A surface made of glycine-rich loops offers a binder few side chains to grip. The binder must lie close against exposed backbone while accommodating the occasional aromatic ring and charged group. That is the problem posed by this site on an N-acetyltransferase from Halobacteria.

The target sequence is: MDDSRFAILEGVDVGDDCTIHDQVNLYKCRIGQGTKIDAFVYVESDVSIGTNCTIRASTFIPTGVTIGDRVFVGPNVTFTNDRYPSASDEWELEETHIEDDVGIGAGAVVLPGVRIGSGATVGAGAVVTDDVPAAATVAGNPATVIDGHPPTDNGNGHSGTNESEPG

The starting binder, a helical protein of 80 residues, is: MTTREFLREVIKVMSKEQRQELLDAIDAGDDDEVRDEMMEAYLTYAAENGANQEGRKMMMAFIKELKEATKAMLRELIAQ

The predicted pose of the binder on its target:
Amino acid sequence: MDDSRFAILEGVDVGDDCTIHDQVNLYKCRIGQGTKIDAFVYVESDVSIGTNCTIRASTFIPTGVTIGDRVFVGPNVTFTNDRYPSASDEWELEETHIEDDVGIGAGAVVLPGVRIGSGATVGAGAVVTDDVPAAATVAGNPATVIDGHPPTDNGNGHSGTNESEPG
Amino acid sequence: MTTREFLREVIKVMSKEQRQELLDAIDAGDDDEVRDEMMEAYLTYAAENGANQEGRKMMMAFIKELKEATKAMLRELIAQ
């Protein structure tokens, strides 16, 4: 008698050396080499997840999301793909791109149509409503850039770069 | 900030239950789980305190190669 394991993989392209735990639901998506998918992860069609990623338990990744390489997605993260949901059948897909080397903390929500730049850090519980610059750290709801200082909203991100503060 | 000082701050954001889970993973030799739990703690730390790119890179390098000295340091910090 074979062990009873509930994992749904339908039409999934899985690269070498992946670890896919039981209790997942993966549908018509692509999982790159070396990626780990923990239990209770739900991935919809046309999602691409790159190499050497970790997707922690209970995270939802809907159609329209592309995840690069070496991305860490914490538990209970929700990506969404319809910014203006309604009861009607009509909705528009807004694509979301998570670039390489991003870390997304537990319980974060990522709204549709954003790009999270390479190496960015999304703090646990953040609600990402707009693009995150590469290498930035964001937190809060709505998420804003933080570096241990109050966020700047002028768009160039250079406030305080000339300060000679010791750590 | 030293690596030890940084890790102490990261561990401070973990609940008692999370610290026990980390210790259990260390004791079981489950390095992948140790990495994942430390990364989760770091991302909680970043949400509360902010972190620059150097802090993230240091955390990633630290957990990528979990030496016995690293695990011993984590055990000590958890016990505080």

All structures and outcomes here are computed predictions, and none comes from an experiment. The binder's third helix supplies most of the starting interface, and this design is the current lead until another surpasses it. Mutated residues always belong to the binder.

Would E33->P, D36->E, E40->V and A47->M hurt the binder's grip? The three acids pair with target R56, binder D36 also pairs with target K36, and A47 rests on target G123 and A124. Yes, predicted binding weakens sharply. No reliable pose emerges, perhaps because two acids vanish while a proline strains the helix.

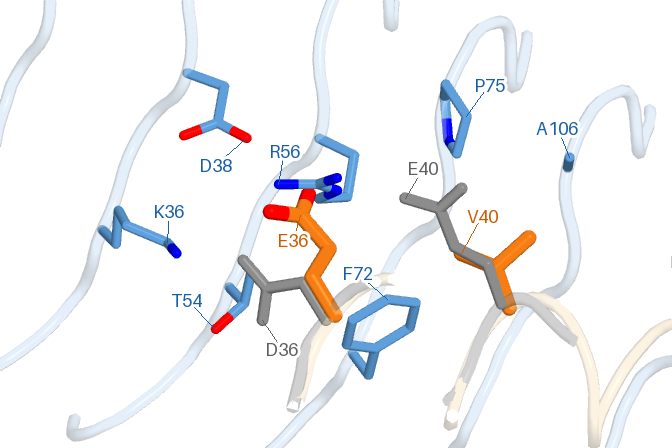
D36->E and E40->V overlaid on the earlier pose near target K36, R56 and F72, with old side chains gray, new ones orange and target residues blue. Here and below, any dashes link polar atoms that lie close in one sampled model; the discussion ignores those that don't recur across predictions.

Do T44->I, A46->T, Q53->I and R56->F sacrifice binding strength? T44 and A46 only graze the target, Q53 hydrogen-bonds to the backbone of target A135, and binder R56 bonds to target D101 and T121. Yes, predicted strength falls. The pose shifts and I44 settles on target A124, but I53 and F56 find no lasting partner. Their side chains cannot make the old hydrogen bonds, which may explain the decline.

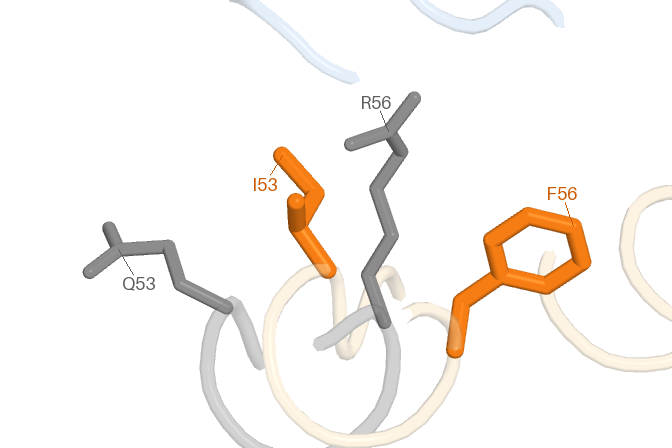
R56->F and Q53->I, with the old binder overlaid on the new pose.

Where does a design with E37->Q, E40->K and L43->D land relative to the current lead? E37 brushes target R56, E40 forms a salt bridge with it, and L43 lies against target F72 and G103 to G105. It lands far below in predicted binding, without a dependable pose. Lysine probably repels the arginine, while aspartate would bury a charge where leucine fitted.

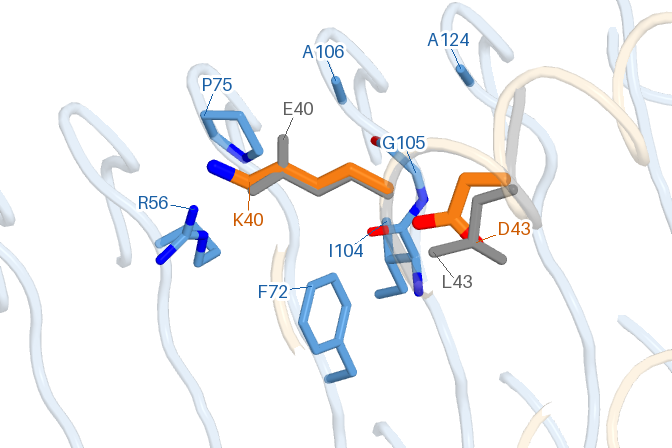
L43->D and E40->K overlaid on the earlier pose near target R56, F72 and I104.

Are E40->Q, N49->Y and G50->F likely to hurt the interaction? Besides its salt bridge, E40 touches target F72 and P75; N49 has no regular partner, and loop residue G50 skims target I146. Yes, the predicted damage is severe, and the binder cannot be placed with confidence. Glutamine keeps glutamate's shape without its charge, though the two new rings could equally be responsible.

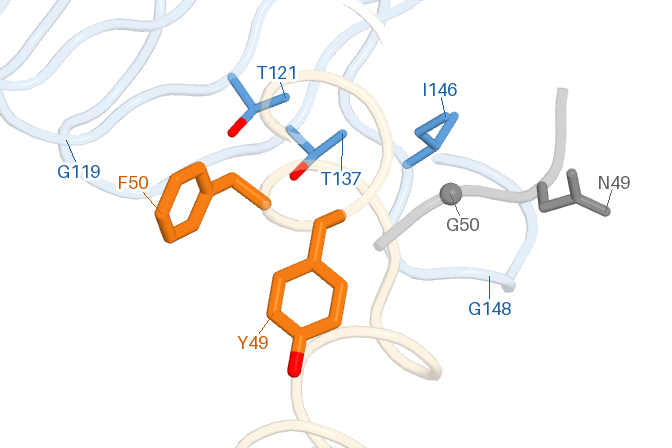
G50->F and N49->Y overlaid on the earlier pose near target T137, I146 and G148.

Do D36->N, L43->H, A47->E and N52->R disrupt association? D36 pairs with target K36 and R56, L43 and A47 cover the target's glycine-rich loops, and N52 grazes target D147. Yes, predicted association is badly disrupted, leaving no trustworthy pose. Losing a charge pair and pressing polar groups onto a closely covered surface are both plausible causes.

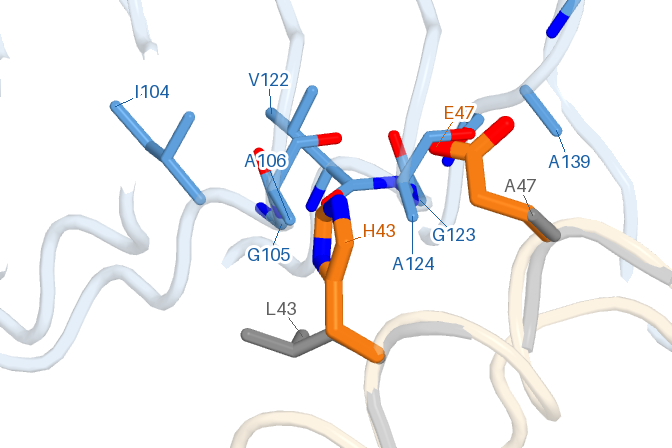
L43->H and A47->E overlaid on the earlier pose near target I104, G123 and A124.

Compared with the current lead, do Q18->E, L66->N and A69->K improve binding? These residues lie in the second helix, a loop and the fifth helix, and none holds the target. Yes, predicted binding improves, and this design becomes the current lead. The replacements also stay off the target. Elsewhere, E33 pairs with target K36 and A51 leans on target T137, while Q53 and binder R56 lose hydrogen bonds to the target's backbone. The contacts do not explain the gain, although a more polar surface may suit the binder's fold.

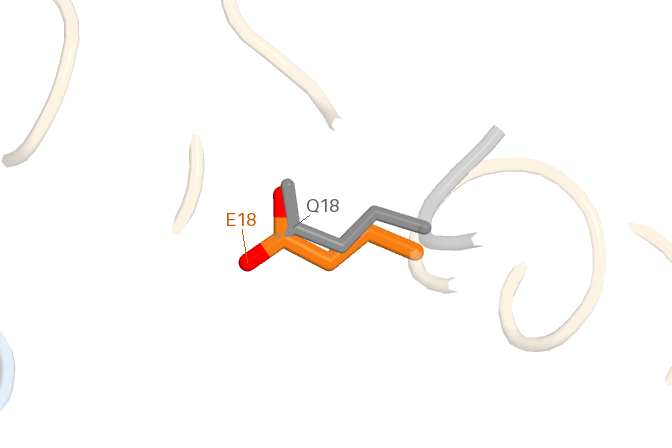
A close-up of Q18->E.

Would D36->S, M39->L, A46->R and A47->L hurt the binder's grip? D36 and M39 touch target F72, with D36 also making its salt bridges, while the alanines face the target around T121 and G123. Yes, the expected grip is much weaker, and no credible pose remains. Larger side chains may prop the helix away just as it loses an acid.

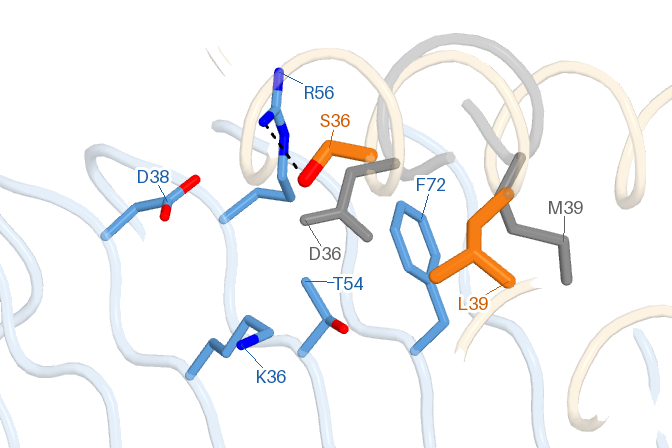
D36->S and M39->L near target K36, R56 and F72.

Do D32->S, Y42->F, R56->F and F62->Y sacrifice binding strength? D32 brushes target K36, and the other three have no persistent contact in the current lead. No, predicted strength improves, and this design takes over with all four mutations. The pose shifts, F42 packs against target T121, and binder M1 and T3 hydrogen-bond to target T152 and D153. Removing tyrosine's hydroxyl may let the ring settle, but no mutation can be credited alone. R56->F also appeared in a weaker design, where the arginine still had hydrogen bonds to lose.

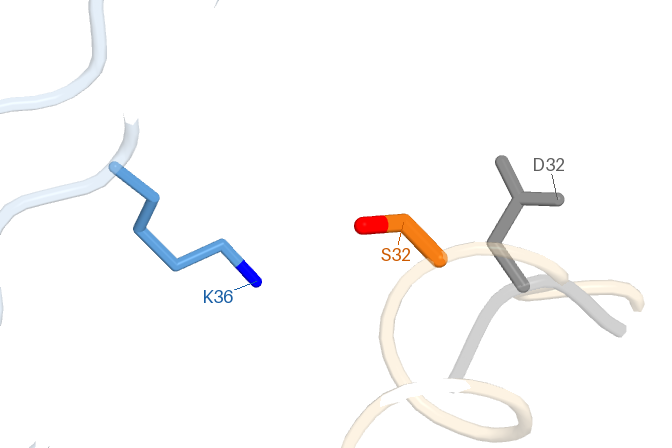
D32->S near target K36, with the old binder overlaid on the new pose.

Where does a design with V13->T, S32->D, M38->A and E48->P land relative to the current lead? Only S32 reaches the target, lightly, at K36. It lands on par in predicted binding, so the lead stands. D32 likewise just brushes that lysine, and the others remain out of contact. The return to aspartate suggests that serine was not essential to the preceding gain.

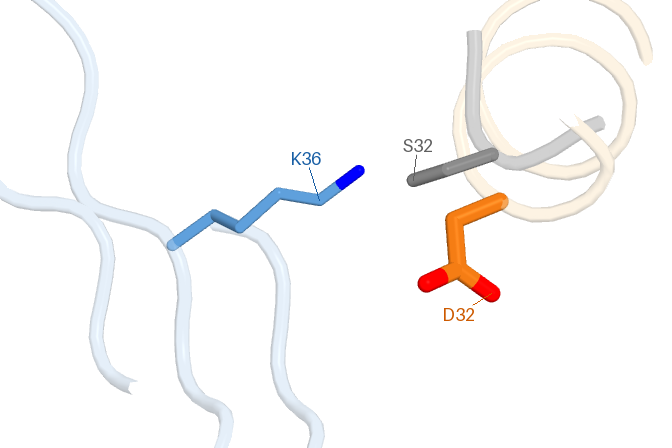
S32->D near target K36.

Are A47->T, A51->L and E54->L likely to hurt the interaction? A47 sits on target G123 and A124, A51 bonds through its backbone to target T137, and binder E54 rests on target P150. Yes, the predicted interaction suffers greatly. T47 gains a hydrogen bond to the backbone of target A124, but L51 loses the bond to T137 and L54 leaves the proline. One new polar contact apparently cannot replace that close fit.

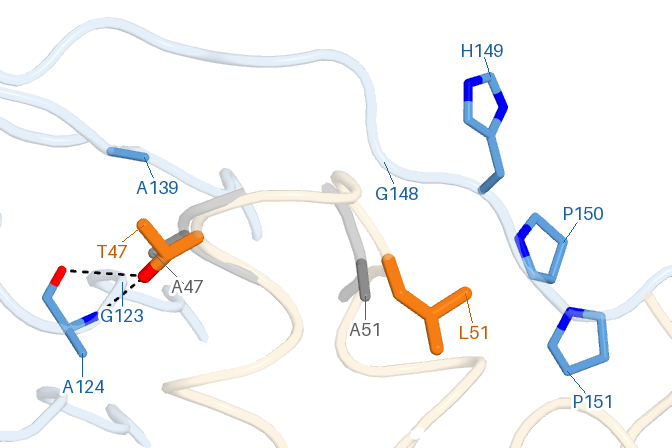
A51->L and A47->T near target G123, A124 and P150.

Do T44->V, G50->R, G55->F and M58->W disrupt association? T44 grazes target A124, G50 skims target I146 to G148, G55 lies near target P150, and M58 packs on target P151. Yes, predicted association drops steeply. The pose moves, V44 and R50 make only glancing contact, neither new ring engages, and M1 and T3 lose their hydrogen bonds. Added bulk probably dislodges the target's proline-rich stretch.

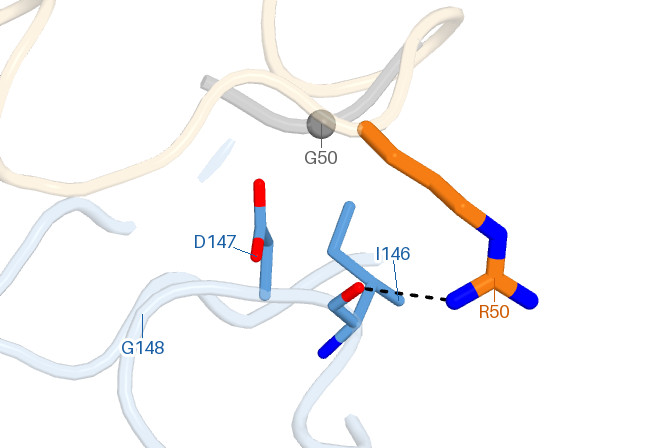
G50->R near target I146, D147 and G148.

Compared with the current lead, do E40->D, L43->A and Q53->R improve binding? E40 pairs with target R56, L43 covers target F72 and G103 to G105, and Q53 now bonds to the backbone of target D101, G119 and A120. No, predicted binding declines heavily. R53 keeps those bonds, but D40 loses the salt bridge and A43 retains only a backbone bond to target A124. Both shortened side chains appear to lack the necessary reach.

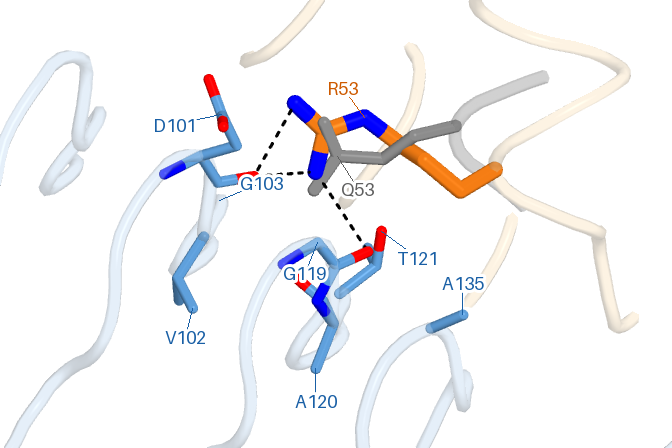
Q53->R near target D101, G119 and A120.

Would E5->V, E37->D, A46->M and A47->S hurt the binder's grip? E5 is free of the target, E37 brushes target R56, A46 grazes target T121 and T137, and A47 lies on target G123 and A124. Yes, modelled binding weakens greatly. D37 gains a salt bridge, M46 spreads over target T121 to G123, and S47 stays seated. However, F42 leaves target T121, A51 loses its bond to target T137, and Q53 loses its bond to target D101. Methionine may win its contacts by displacing its neighbours.

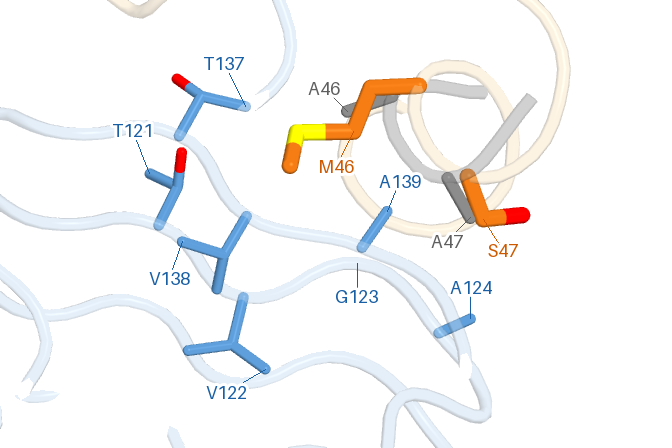
A46->M and A47->S near target T121, G123, A124 and T137.

Do M39->F, L43->Q, A46->L and Q53->I sacrifice binding strength? M39 and L43 share target F72, A46 lies near target T121, and Q53 bonds to the target's backbone. Yes, much of the predicted strength goes, and the pose becomes uncertain. The likely trouble is mismatched chemistry: a polar group enters the hydrophobic patch while a nonpolar one replaces a hydrogen-bonding amide.

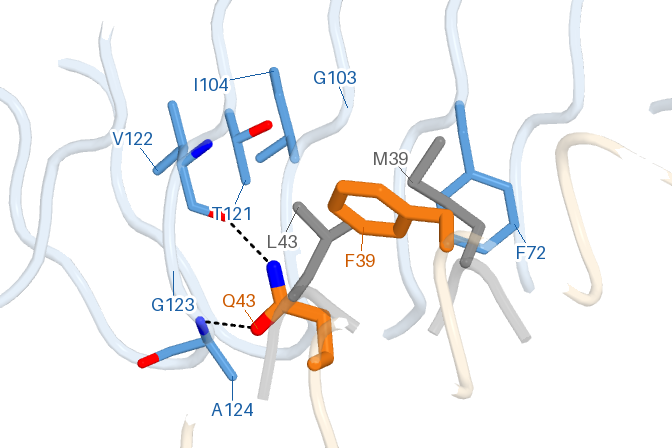
L43->Q and M39->F near target F72, G103 and I104.

Where does a design with F42->Y, L43->F and A51->P land relative to the current lead? F42 touches target T121, L43 fills the patch beside target F72, and A51 bonds to target T137. It lands far below in predicted binding. In a shifted pose, Y42 disengages, F43 trades target I104 for T121, and M1 and T3 lose their bonds. P51 touches T137 without the hydrogen bond, possibly because proline has no backbone NH. Hydrophobicity alone seems insufficient to reproduce leucine's fit.

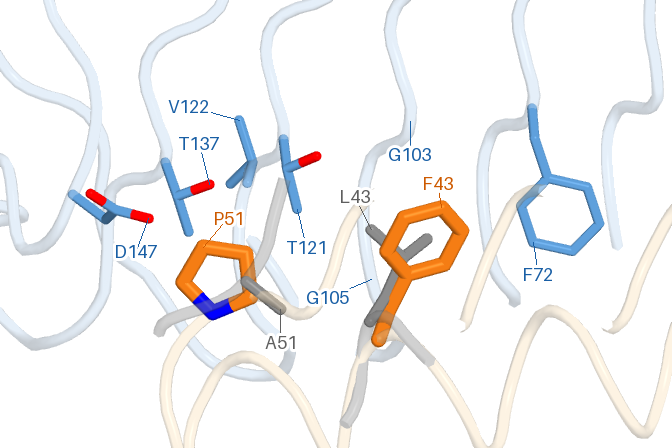
L43->F and A51->P near target F72, G103, T121 and T137.

Are A47->L, N49->T and G55->D likely to hurt the interaction? A47 nestles against target G123 and A124, while N49 brushes target D147 and G55 brushes target P150 and P151. Yes, the predicted loss is large. All three replacements touch only lightly, and the bonds from M1 and T3 disappear. Leucine seems too big for alanine's place.

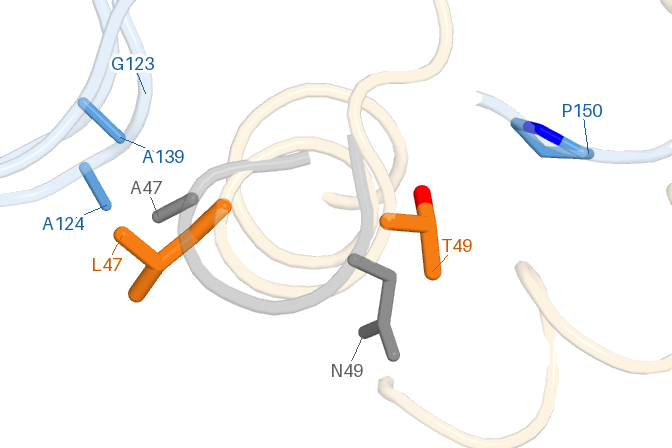
A47->L and N49->T near target G123, A124 and P150.

Do T2->P, G50->K and E54->D disrupt association? T2 skims target P151 to D153, G50 skims target I146 to G148, and binder E54 packs on target P150. Yes, predicted association is strongly disrupted. The pose shifts, P2 and D54 have no stable partners, K50 merely grazes I146, and M1 and T3 again let go. Glycine may allow a turn that larger residues resist, though proline could also disturb the binder's N-terminus.

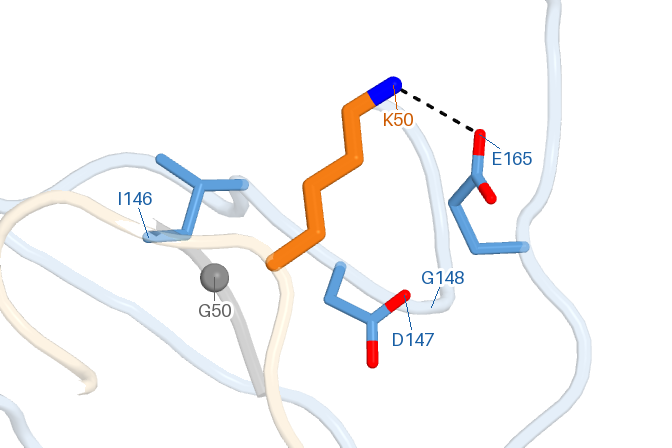
G50->K near target I146, D147 and G148.

Compared with the current lead, do M1->Q, A47->S, N52->S and K57->N improve binding? M1 bonds through its backbone to target T152, A47 sits on target G123 and A124, N52 bonds to the backbone of target G148, and K57 makes no lasting contact. No, predicted binding declines. Q1 and S47 preserve their contacts, but S52 touches G148 without the hydrogen bond, and Q53 loses its bond to target G119. Serine may be too short to stand in for asparagine.

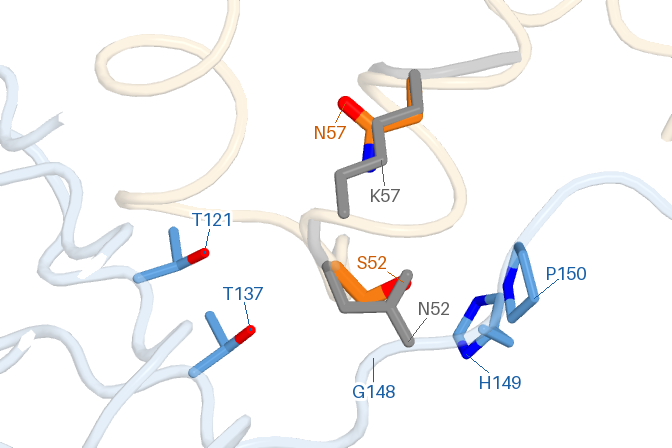
N52->S and K57->N near target T137, G148 and H149.

The best design overall carries Q18->E, D32->S, Y42->F, R56->F, F62->Y, L66->N and A69->K. Its predicted binding is far better than the starting design's, and its interface is modelled with confidence.

Its sequence is: MTTREFLREVIKVMSKEERQELLDAIDAGDDSEVRDEMMEAFLTYAAENGANQEGFKMMMAYIKENKEKTKAMLRELIAQ

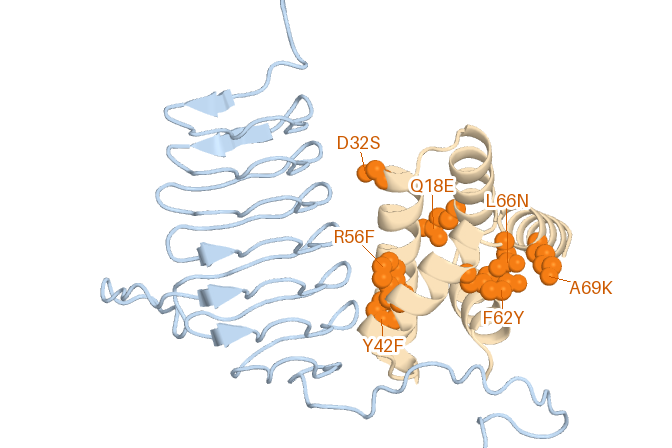
The final complex, with the target pale blue, the binder pale orange and side chains that differ from the start as orange spheres.

Because mutations came in groups, each preference is an inference. The predictions favor a third helix with aspartate at binder position 36 for target K36 and T54, and glutamate at 40, long enough and suitably charged for target R56. They favor M39 and L43 against target F72, F42 against target T121, and alanines at 46 and 47 where the helix approaches the glycine-rich backbone.

Beyond that helix, they favor a compact G50 and A51 turn, amides at 52 and 53 for the target's backbone, and E54 and M58 against target P150 and P151. The binder's N-terminus adds F6 against P151 and hydrogen bonds to target T152 and D153. They disfavor removing or shortening the acid at 40, replacing leucine at 43, and adding bulk at 46, 47, 50, 51 or 55. The modelled gains come from mutations around the edges that leave the central residues in place.